The target was a nucleotidyltransferase family protein from Pseudomonadota.

Target sequence: MAKPGFVIVFPLGLSNSETVFPRFHYVERNGMKPSVALDANREAIRRVVESHRACNARVFGSVVHGDDGEGSDLDILIDPTQETTLFDIGAIRHELLQLLGVPVDVLTPKALPEKFRTKVLAEAVPI

Starting minibinder sequence: LKNFFGEDFEEQIKKLNPEEREVFEKIKKKIEKMGYKDYSDEFKVHKIFTRLISEYLKEKENQ

Predicted complex (target, then binder):
Amino acid sequence: MAKPGFVIVFPLGLSNSETVFPRFHYVERNGMKPSVALDANREAIRRVVESHRACNARVFGSVVHGDDGEGSDLDILIDPTQETTLFDIGAIRHELLQLLGVPVDVLTPKALPEKFRTKVLAEAVPI
Amino acid sequence: LKNFFGEDFEEQIKKLNPEEREVFEKIKKKIEKMGYKDYSDEFKVHKIFTRLISEYLKEKENQ
Repeated sequence: MAKPGFVIVFPLGLSNSETVFPRFHYVERNGMKPSVALDANREAIRRVVESHRACNARVFGSVVHGDDGEGSDLDILIDPTQETTLFDIGAIRHELLQLLGVPVDVLTPKALPEKFRTKVLAEAVPI
Repeated sequence: LKNFFGEDFEEQIKKLNPEEREVFEKIKKKIEKMGYKDYSDEFKVHKIFTRLISEYLKEKENQ
């Protein structure tokens, strides 16, 4: 059984070096593999991405290589427009986490480390 | 230092409203204090940044 996911919550304005570390709170996940969540929700994922000024949703990482487990992240790659901000990307992540109940990361090609970018882009699979 | 779009962070800030700029600057300071000063682990910094923005948006919705 995969471990429940957890979220580190920092109050805005607090310094990690100056505060007692908050107790970690686990956000219960459904225990589903990211690949299963993806397959059940492809159209909804595309809609969320497109509703936040982005397009061309793709998956990369463990799901593409077929070695995802219940604790794995769903790694999503999107193409931003000229007007897209970090807050659009944060909104996509938030809505997909609520939709899917599995850990999600949302990236752009330019956020990938440069030395791995070409390989990730070549291996990424359209949603 | 480049942002998630291949821009300097200052270019990203220009697209943000005043509330978003304040949140962005607080998150940037948190990341720097966590030891990501030169962004040598850019992939991890990106994930943390988007996670913290997501938490801000969730909190805003609950108000």

All structures and binding outcomes here were computed, and none was measured in the lab.

Trial 1 introduced p.Phe4Ile and p.Glu20Met, which were predicted to impair binding. In the binder's opening loop, Phe4 had rested against target Leu86 and Ala111, with its backbone hydrogen bonded to target Thr108. The smaller isoleucine kept only Leu86. In helix 2, Met20 met target Phe87 just as the glutamate had, but the binder shifted, and its Leu16 left that ring while its Leu57 reached it. The lost loop contacts may have mattered, although neither edit was tested alone. The starting design remained the incumbent.

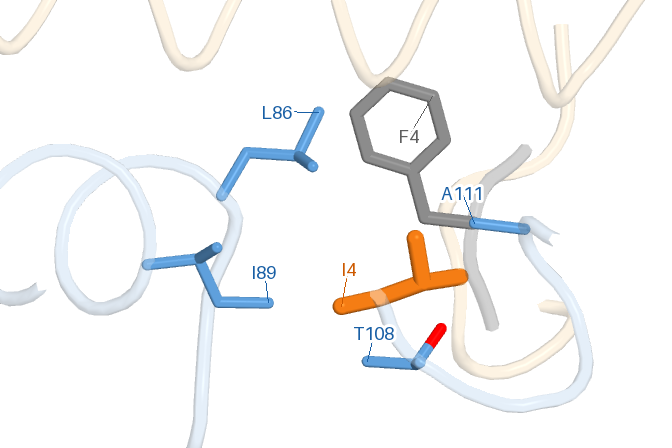
The p.Phe4Ile site, with the old side chain in gray, the new one in orange, and target Leu86, Ile89, Thr108 and Ala111 in blue. The close-ups each come from a single predicted structure, whose polar contacts are dashed; the discussion ignores those that don't recur across predictions.

In the p.Phe5Thr and p.Thr50Trp variant of trial 2, the modelled interaction was greatly weakened. Binder Phe5 had nestled among target Pro80, Thr84, Thr85 and Leu86, while Thr50, in binder helix 3, lay against target Ile89. The variant could not be placed reliably on the target, so its contacts were unknown. Removing a well-surrounded ring, forcing a bulky one into a small space, or both could have been responsible. Neither edit was kept.

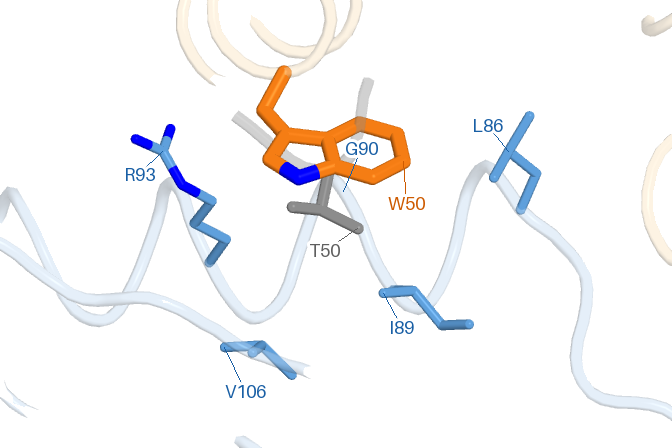
The p.Thr50Trp site with target Leu86, Ile89, Gly90, Arg93 and Val106.

Trial 3 modified the binder through p.Glu42Pro and p.Thr50Val, and its predicted affinity rose. Valine is about the size of threonine but has a methyl in place of the hydroxyl. It stayed against target Ile89 and also reached target Arg93, plausibly a better match for that partly nonpolar surface. Binder position 42 made no lasting contact either way, although proline could have influenced the shape of helix 3, so the credit could not be divided. Both edits entered the incumbent.

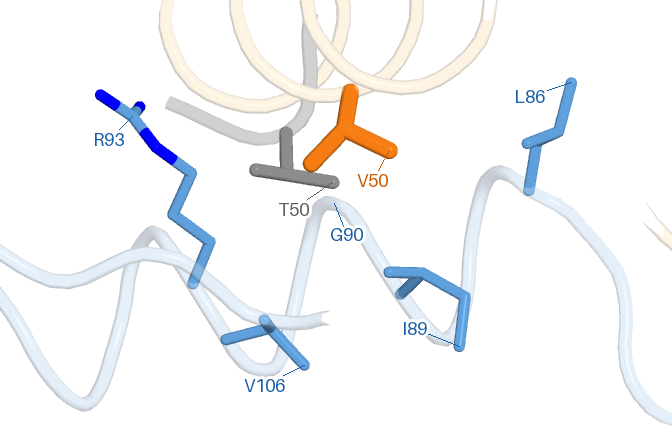
The p.Thr50Val site with target Leu86, Ile89, Gly90, Arg93 and Val106.

After p.Leu57Arg in trial 4, the binder was predicted to hold the target more loosely than the incumbent did. Leu57 in helix 3 had touched target Ala91, and arginine kept that contact and added target His94. However, the binder moved, separating its His46 from target Leu107 and breaking the hydrogen bond from its Ser54 to the backbone of target Gly90. A long, charged side chain may have disturbed the seating of the helix, and leucine was retained.

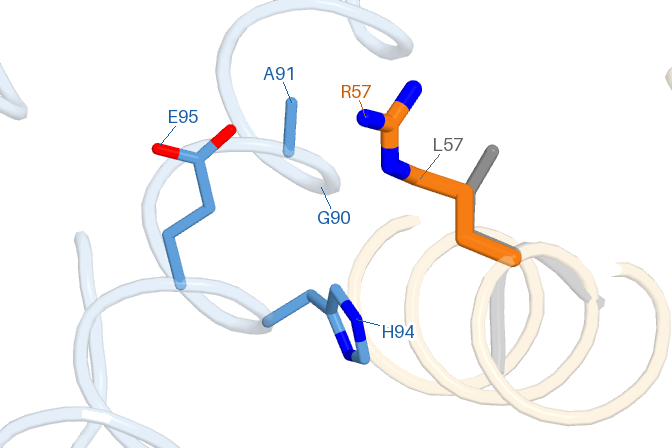
The p.Leu57Arg site with target Gly90, Ala91, His94 and Glu95, the old binder overlaid on the new pose.

With p.Tyr56Trp in trial 5, the computed association seemed to improve. In the incumbent, Tyr56 of helix 3 had no consistent contact with the target, whereas tryptophan lay against target Phe87. The larger ring system probably reached and covered that hydrophobic side chain more effectively. This edit came alone, so the gain could be assigned to it, and it was carried forward.

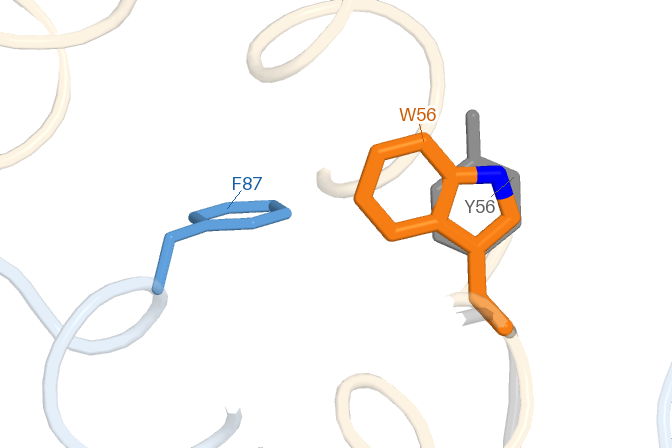
The p.Tyr56Trp site with target Phe87, the old binder overlaid on the new pose.

Trial 6 combined p.Glu59Arg and p.Glu61His, which probably made no difference to predicted binding. Binder position 59 stayed clear of the target with either residue. Glu61, near the end of helix 3, had hydrogen bonded to target His94 and Gln98, and histidine gave up those bonds as the binder shifted. Polar contacts near a helix end often compete with water, which might explain why they seemed dispensable. The incumbent stood.

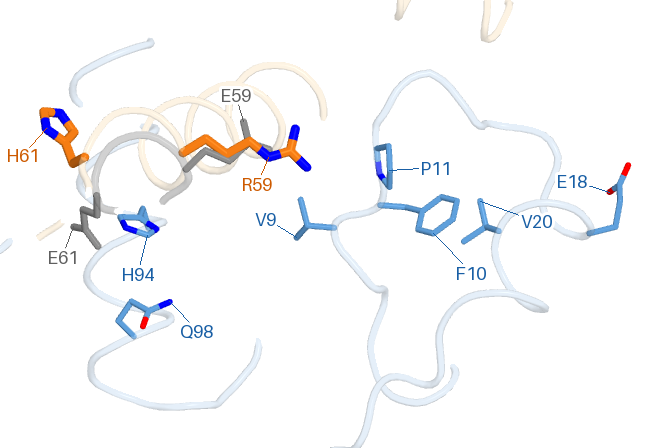
The p.Glu61His and p.Glu59Arg sites with target residues including His94 and Gln98.

In the p.Phe4Pro variant of trial 7, the predicted interaction was preserved. Binder Phe4 touched only target Leu86 in this incumbent. Proline kept that contact, added target Ala111 and made a backbone hydrogen bond to target Thr108. In the altered pose, binder Ile48 met target Phe10, but binder Arg51 lost its salt bridge to target Asp105. The gains and losses may have cancelled, and the edit was not adopted.

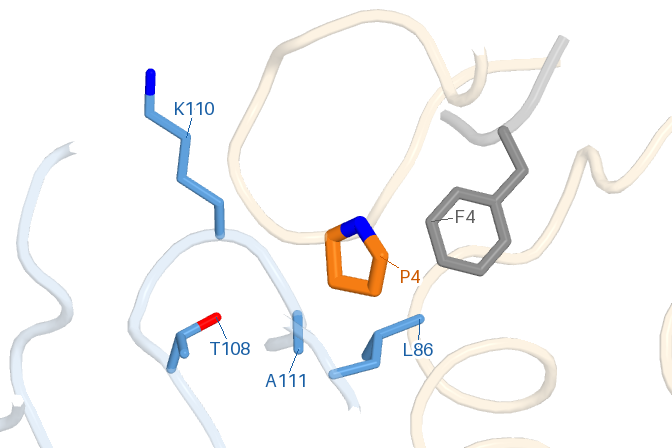
The p.Phe4Pro site with target Leu86, Thr108, Lys110 and Ala111, the old binder overlaid on the new pose.

Trial 8 altered helix 3 through p.Ile53Ala and p.Lys58Val, and the computed affinity fell sharply. Binder Ile53 had spanned target Leu86, Phe87 and Gly90, whereas alanine reached only Phe87. Val58 still touched target His94, as the lysine had, but binder Ser54 and Leu57 slipped away from that histidine. Lost hydrophobic bulk at the centre of the interface seemed the likeliest cause, though valine's poor helix propensity could have contributed. Both edits were discarded.

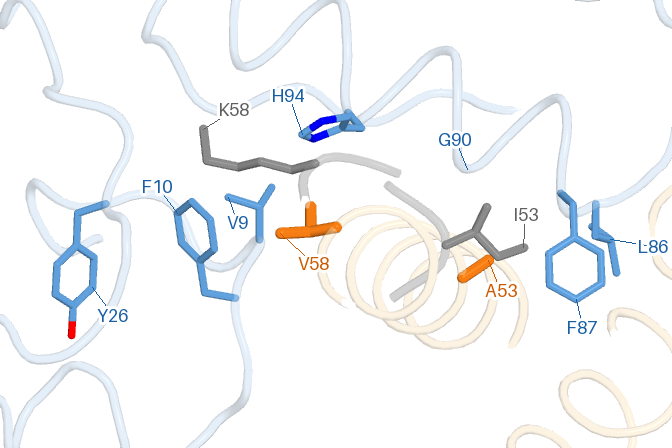
The p.Ile53Ala and p.Lys58Val sites with target residues including Leu86, Phe87, Gly90 and His94.

After p.Leu52Gly in trial 9, the binder's modelled grip was looser than the incumbent's. Leu52 had made no steady contact with the target, and glycine only grazed target Phe6. As the pose changed, binder Lys15 left target Glu83 and binder Ser54 lost its bond to target Gly90, although the opening loop gained contacts. Glycine may have destabilized helix 3, which carried much of the interface. Leucine stayed.

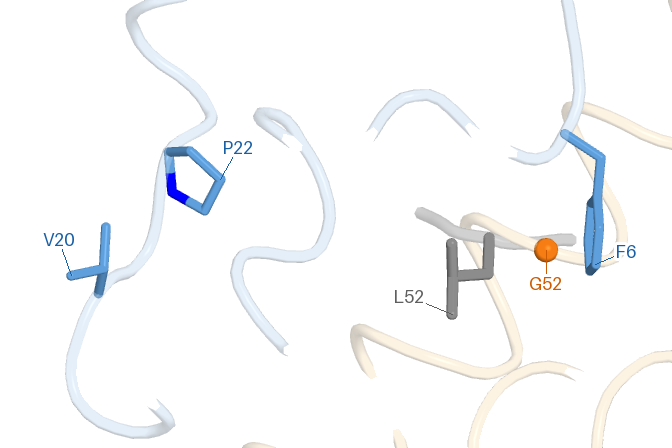
The p.Leu52Gly site with target Phe6, Val20 and Pro22.

With p.Ser54Asp and p.Glu59Val in trial 10, the predicted association seemed to deteriorate. Binder Ser54 had hydrogen bonded to target Arg93 and the backbone of target Gly90. Aspartate formed a salt bridge with Arg93 and a hydrogen bond to target His94, but lost the backbone bond. A carboxylate cannot donate to a carbonyl as serine's hydroxyl can, so the trade may have been poor. Binder Val59 made no lasting contact but might have weakened the helix. The pair was dropped.

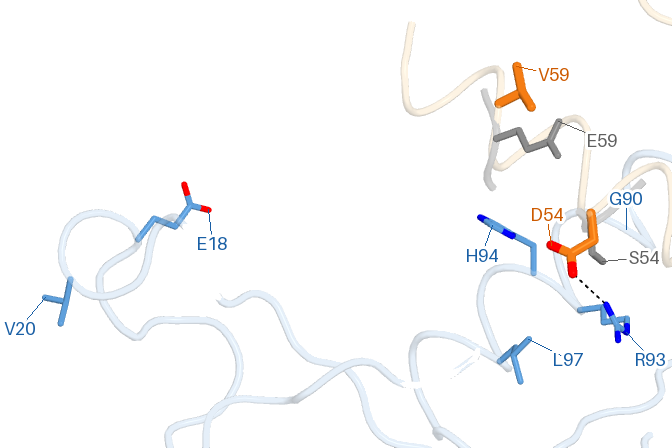
The p.Ser54Asp and p.Glu59Val sites with target residues including Gly90, Arg93, His94 and Leu97.

Trial 11 brought p.Lys47Asn and p.Lys58Ile into helix 3, and together they were predicted to impair binding. Binder Lys47 had formed a salt bridge with target Asp105, while the shorter, neutral asparagine merely brushed target Leu107. Ile58 kept the lysine's contact with target His94. Losing the charge pair was the more obvious explanation, but the binder also moved and the edits were not separated. The incumbent was unchanged.

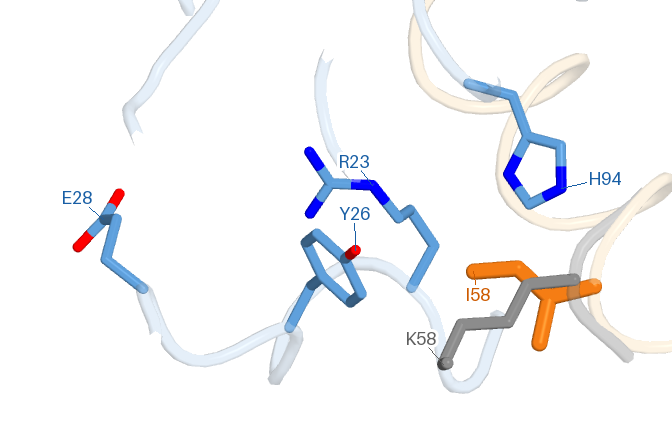
The p.Lys58Ile site with target Arg23, Tyr26, Glu28 and His94.

In the p.Phe4Tyr and p.Lys15Glu variant of trial 12, the computed interaction was maintained. The ring at binder position 4 moved from target Leu86 to Ala111. Lys15, in binder helix 1, had donated hydrogen bonds to the backbone of target Gln82 and Thr84, whereas glutamate only skimmed target Glu83 and Thr85. The contacts did not explain why that loss was tolerated. Neither edit was carried forward.

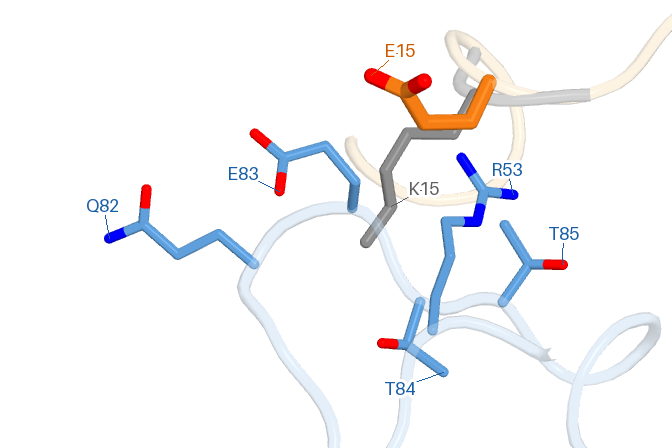
The p.Lys15Glu site with target residues including Gln82, Glu83, Thr84 and Thr85.

Trial 13 changed the binder through p.Lys2Gln and p.Arg51His, and its expected affinity held steady. Position 2, in the opening loop, engaged the target in neither form. Binder Arg51 had formed a salt bridge with target Asp105 while sitting close to the like charge of target Arg93. Histidine lost the bridge but hydrogen bonded to Arg93 in a shifted pose. Giving up an attraction and a repulsion together may have evened out, and the incumbent stayed.

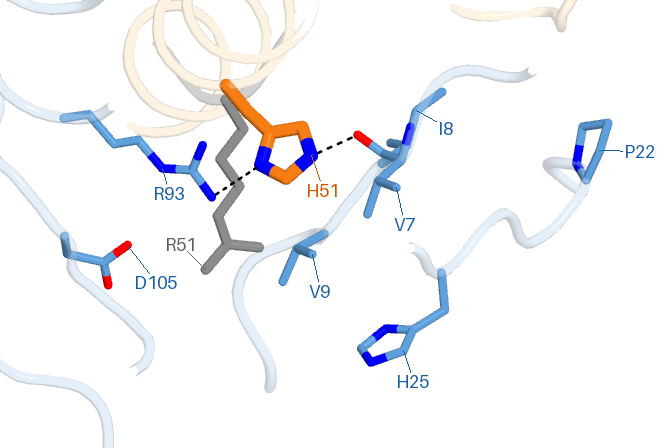
The p.Arg51His site with target residues including Arg93 and Asp105.

After p.Asp8Thr and p.Phe43Glu in trial 14, the binder was predicted to hold the target more tightly than the incumbent did. Loop position 8 had no stable target contact before or after. In helix 3, Glu43 lay against target Leu107 and Pro113, just as phenylalanine had, so that contact did not require a ring. The binder resettled and its Phe5 gained target Thr84, but the contacts gave no clear reason for the improvement or for crediting either edit. This variant became the incumbent.

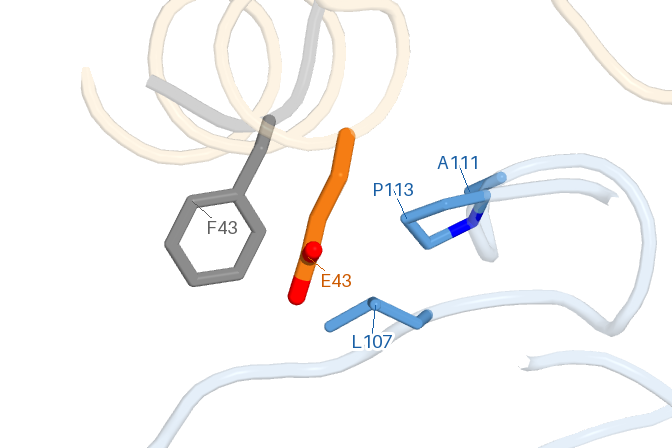
The p.Phe43Glu site with target Leu107, Ala111 and Pro113.

With p.Phe5Tyr and p.Glu20Trp in trial 15, the modelled association seemed to deteriorate severely. Binder Phe5 had filled a pocket lined by target Pro80, Thr84, Thr85, Leu86, Ile89 and Thr108, and binder Glu20 had flanked target Phe87. No trustworthy pose emerged for the variant. The pocket may have had no room for tyrosine's hydroxyl, or tryptophan may have crowded the binder residues around Phe87. Both edits were rejected.

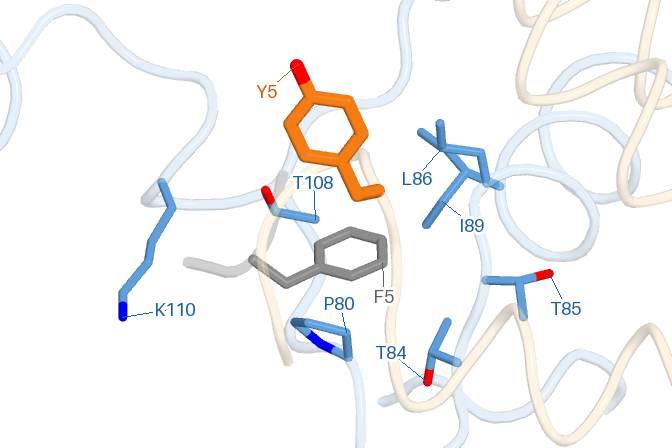
The p.Phe5Tyr site with target residues including Pro80, Thr84, Leu86 and Ile89, the variant overlaid on the earlier design's pose.

Trial 16 paired p.Phe4Pro with p.Leu52Gly, which probably impaired binding as modelled. Binder Phe4 had touched target Leu86, but neither new residue held a target contact. In the shifted complex, binder Phe24 left target Phe87 and binder Lys47 left target Leu107, while binder Gln12 gained target Thr85. Taken singly on the previous incumbent, the proline had been neutral and the glycine harmful, which pointed toward the glycine here. The pair was not kept.

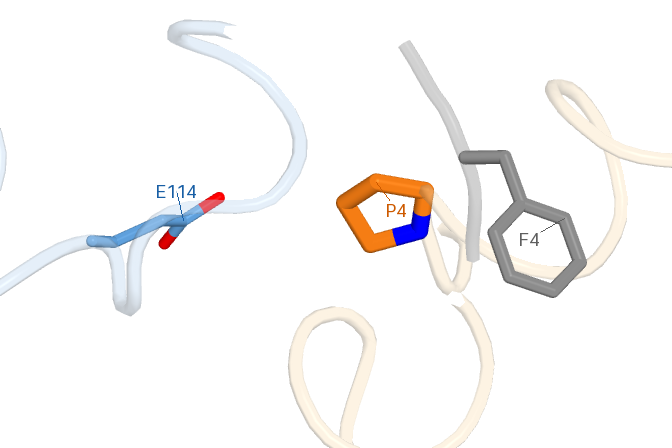
The p.Phe4Pro site with target Glu114, the old binder overlaid on the new pose.

In the p.Phe4Pro and p.Tyr39Glu variant of trial 17, the predicted interaction was preserved. Binder Pro4 gave up target Leu86 but rested on target Ala111 and made backbone hydrogen bonds with it and with target Thr108. Binder Gln12 settled against target Thr85 and Leu86, perhaps making up for the missing ring. Loop position 39 had no persistent contact with either side chain. The incumbent was retained.

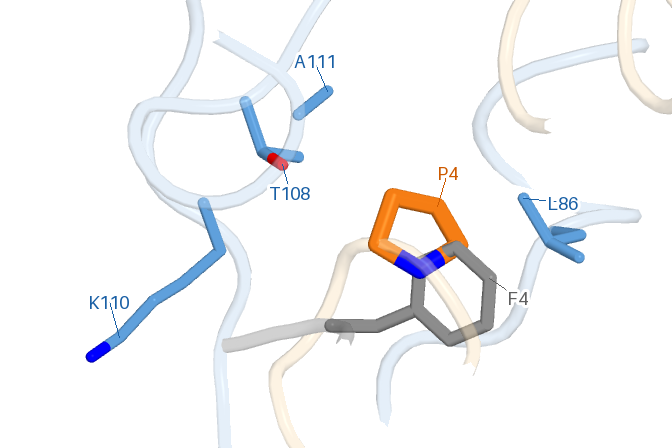
The p.Phe4Pro site with target Leu86, Thr108, Lys110 and Ala111.

The best design overall came from trial 14 and carried p.Asp8Thr, p.Glu42Pro, p.Phe43Glu, p.Thr50Val and p.Tyr56Trp. Its interface was modelled with confidence, and it was predicted to bind far better than the starting design.

Final sequence: LKNFFGETFEEQIKKLNPEEREVFEKIKKKIEKMGYKDYSDPEKVHKIFVRLISEWLKEKENQ

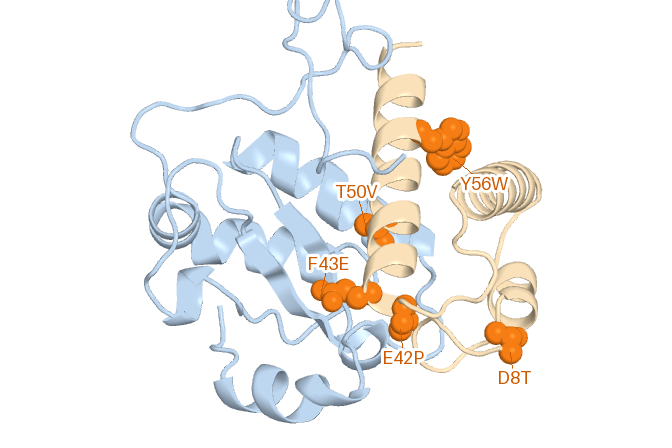
The whole final complex, with the target in pale blue, the binder in pale orange and the side chains that differ from the start as orange spheres.

The predictions favored a binder that covered target Leu86, Phe87, Ile89, Gly90 and Ala91 with closely fitting hydrophobic side chains. Binder helix 3 supplied Phe49, a compact Val50, a bulkier Ile53, a large aromatic Trp56 and an uncharged Leu57, while binder Leu16, Glu20, Val23 and Phe24 surrounded target Phe87. From the opening loop, Phe5 filled the pocket beside target Pro80. Of the retained edits, only p.Tyr56Trp was shown to help the prediction on its own.

Around that core, the favored binder kept a small hydrogen bond donor at position 54 for the backbone of target Gly90, a positive charge at 47 for target Asp105, and the never-edited His46 for the backbone of target Val106. Binder positions 2, 15, 39, 51, 59 and 61 each accepted a change within a paired trial, position 43 needed no ring, and position 4 tolerated proline or tyrosine.

The predictions argued against glycine at binder position 52 and arginine at 57. Less certainly, because the edits came in pairs, they also disfavored replacing Phe5, shrinking Ile53, putting tryptophan at 20 or 50, placing aspartate at 54, removing the charge at 47, using valine or isoleucine at 58, or combining Ile4 with Met20.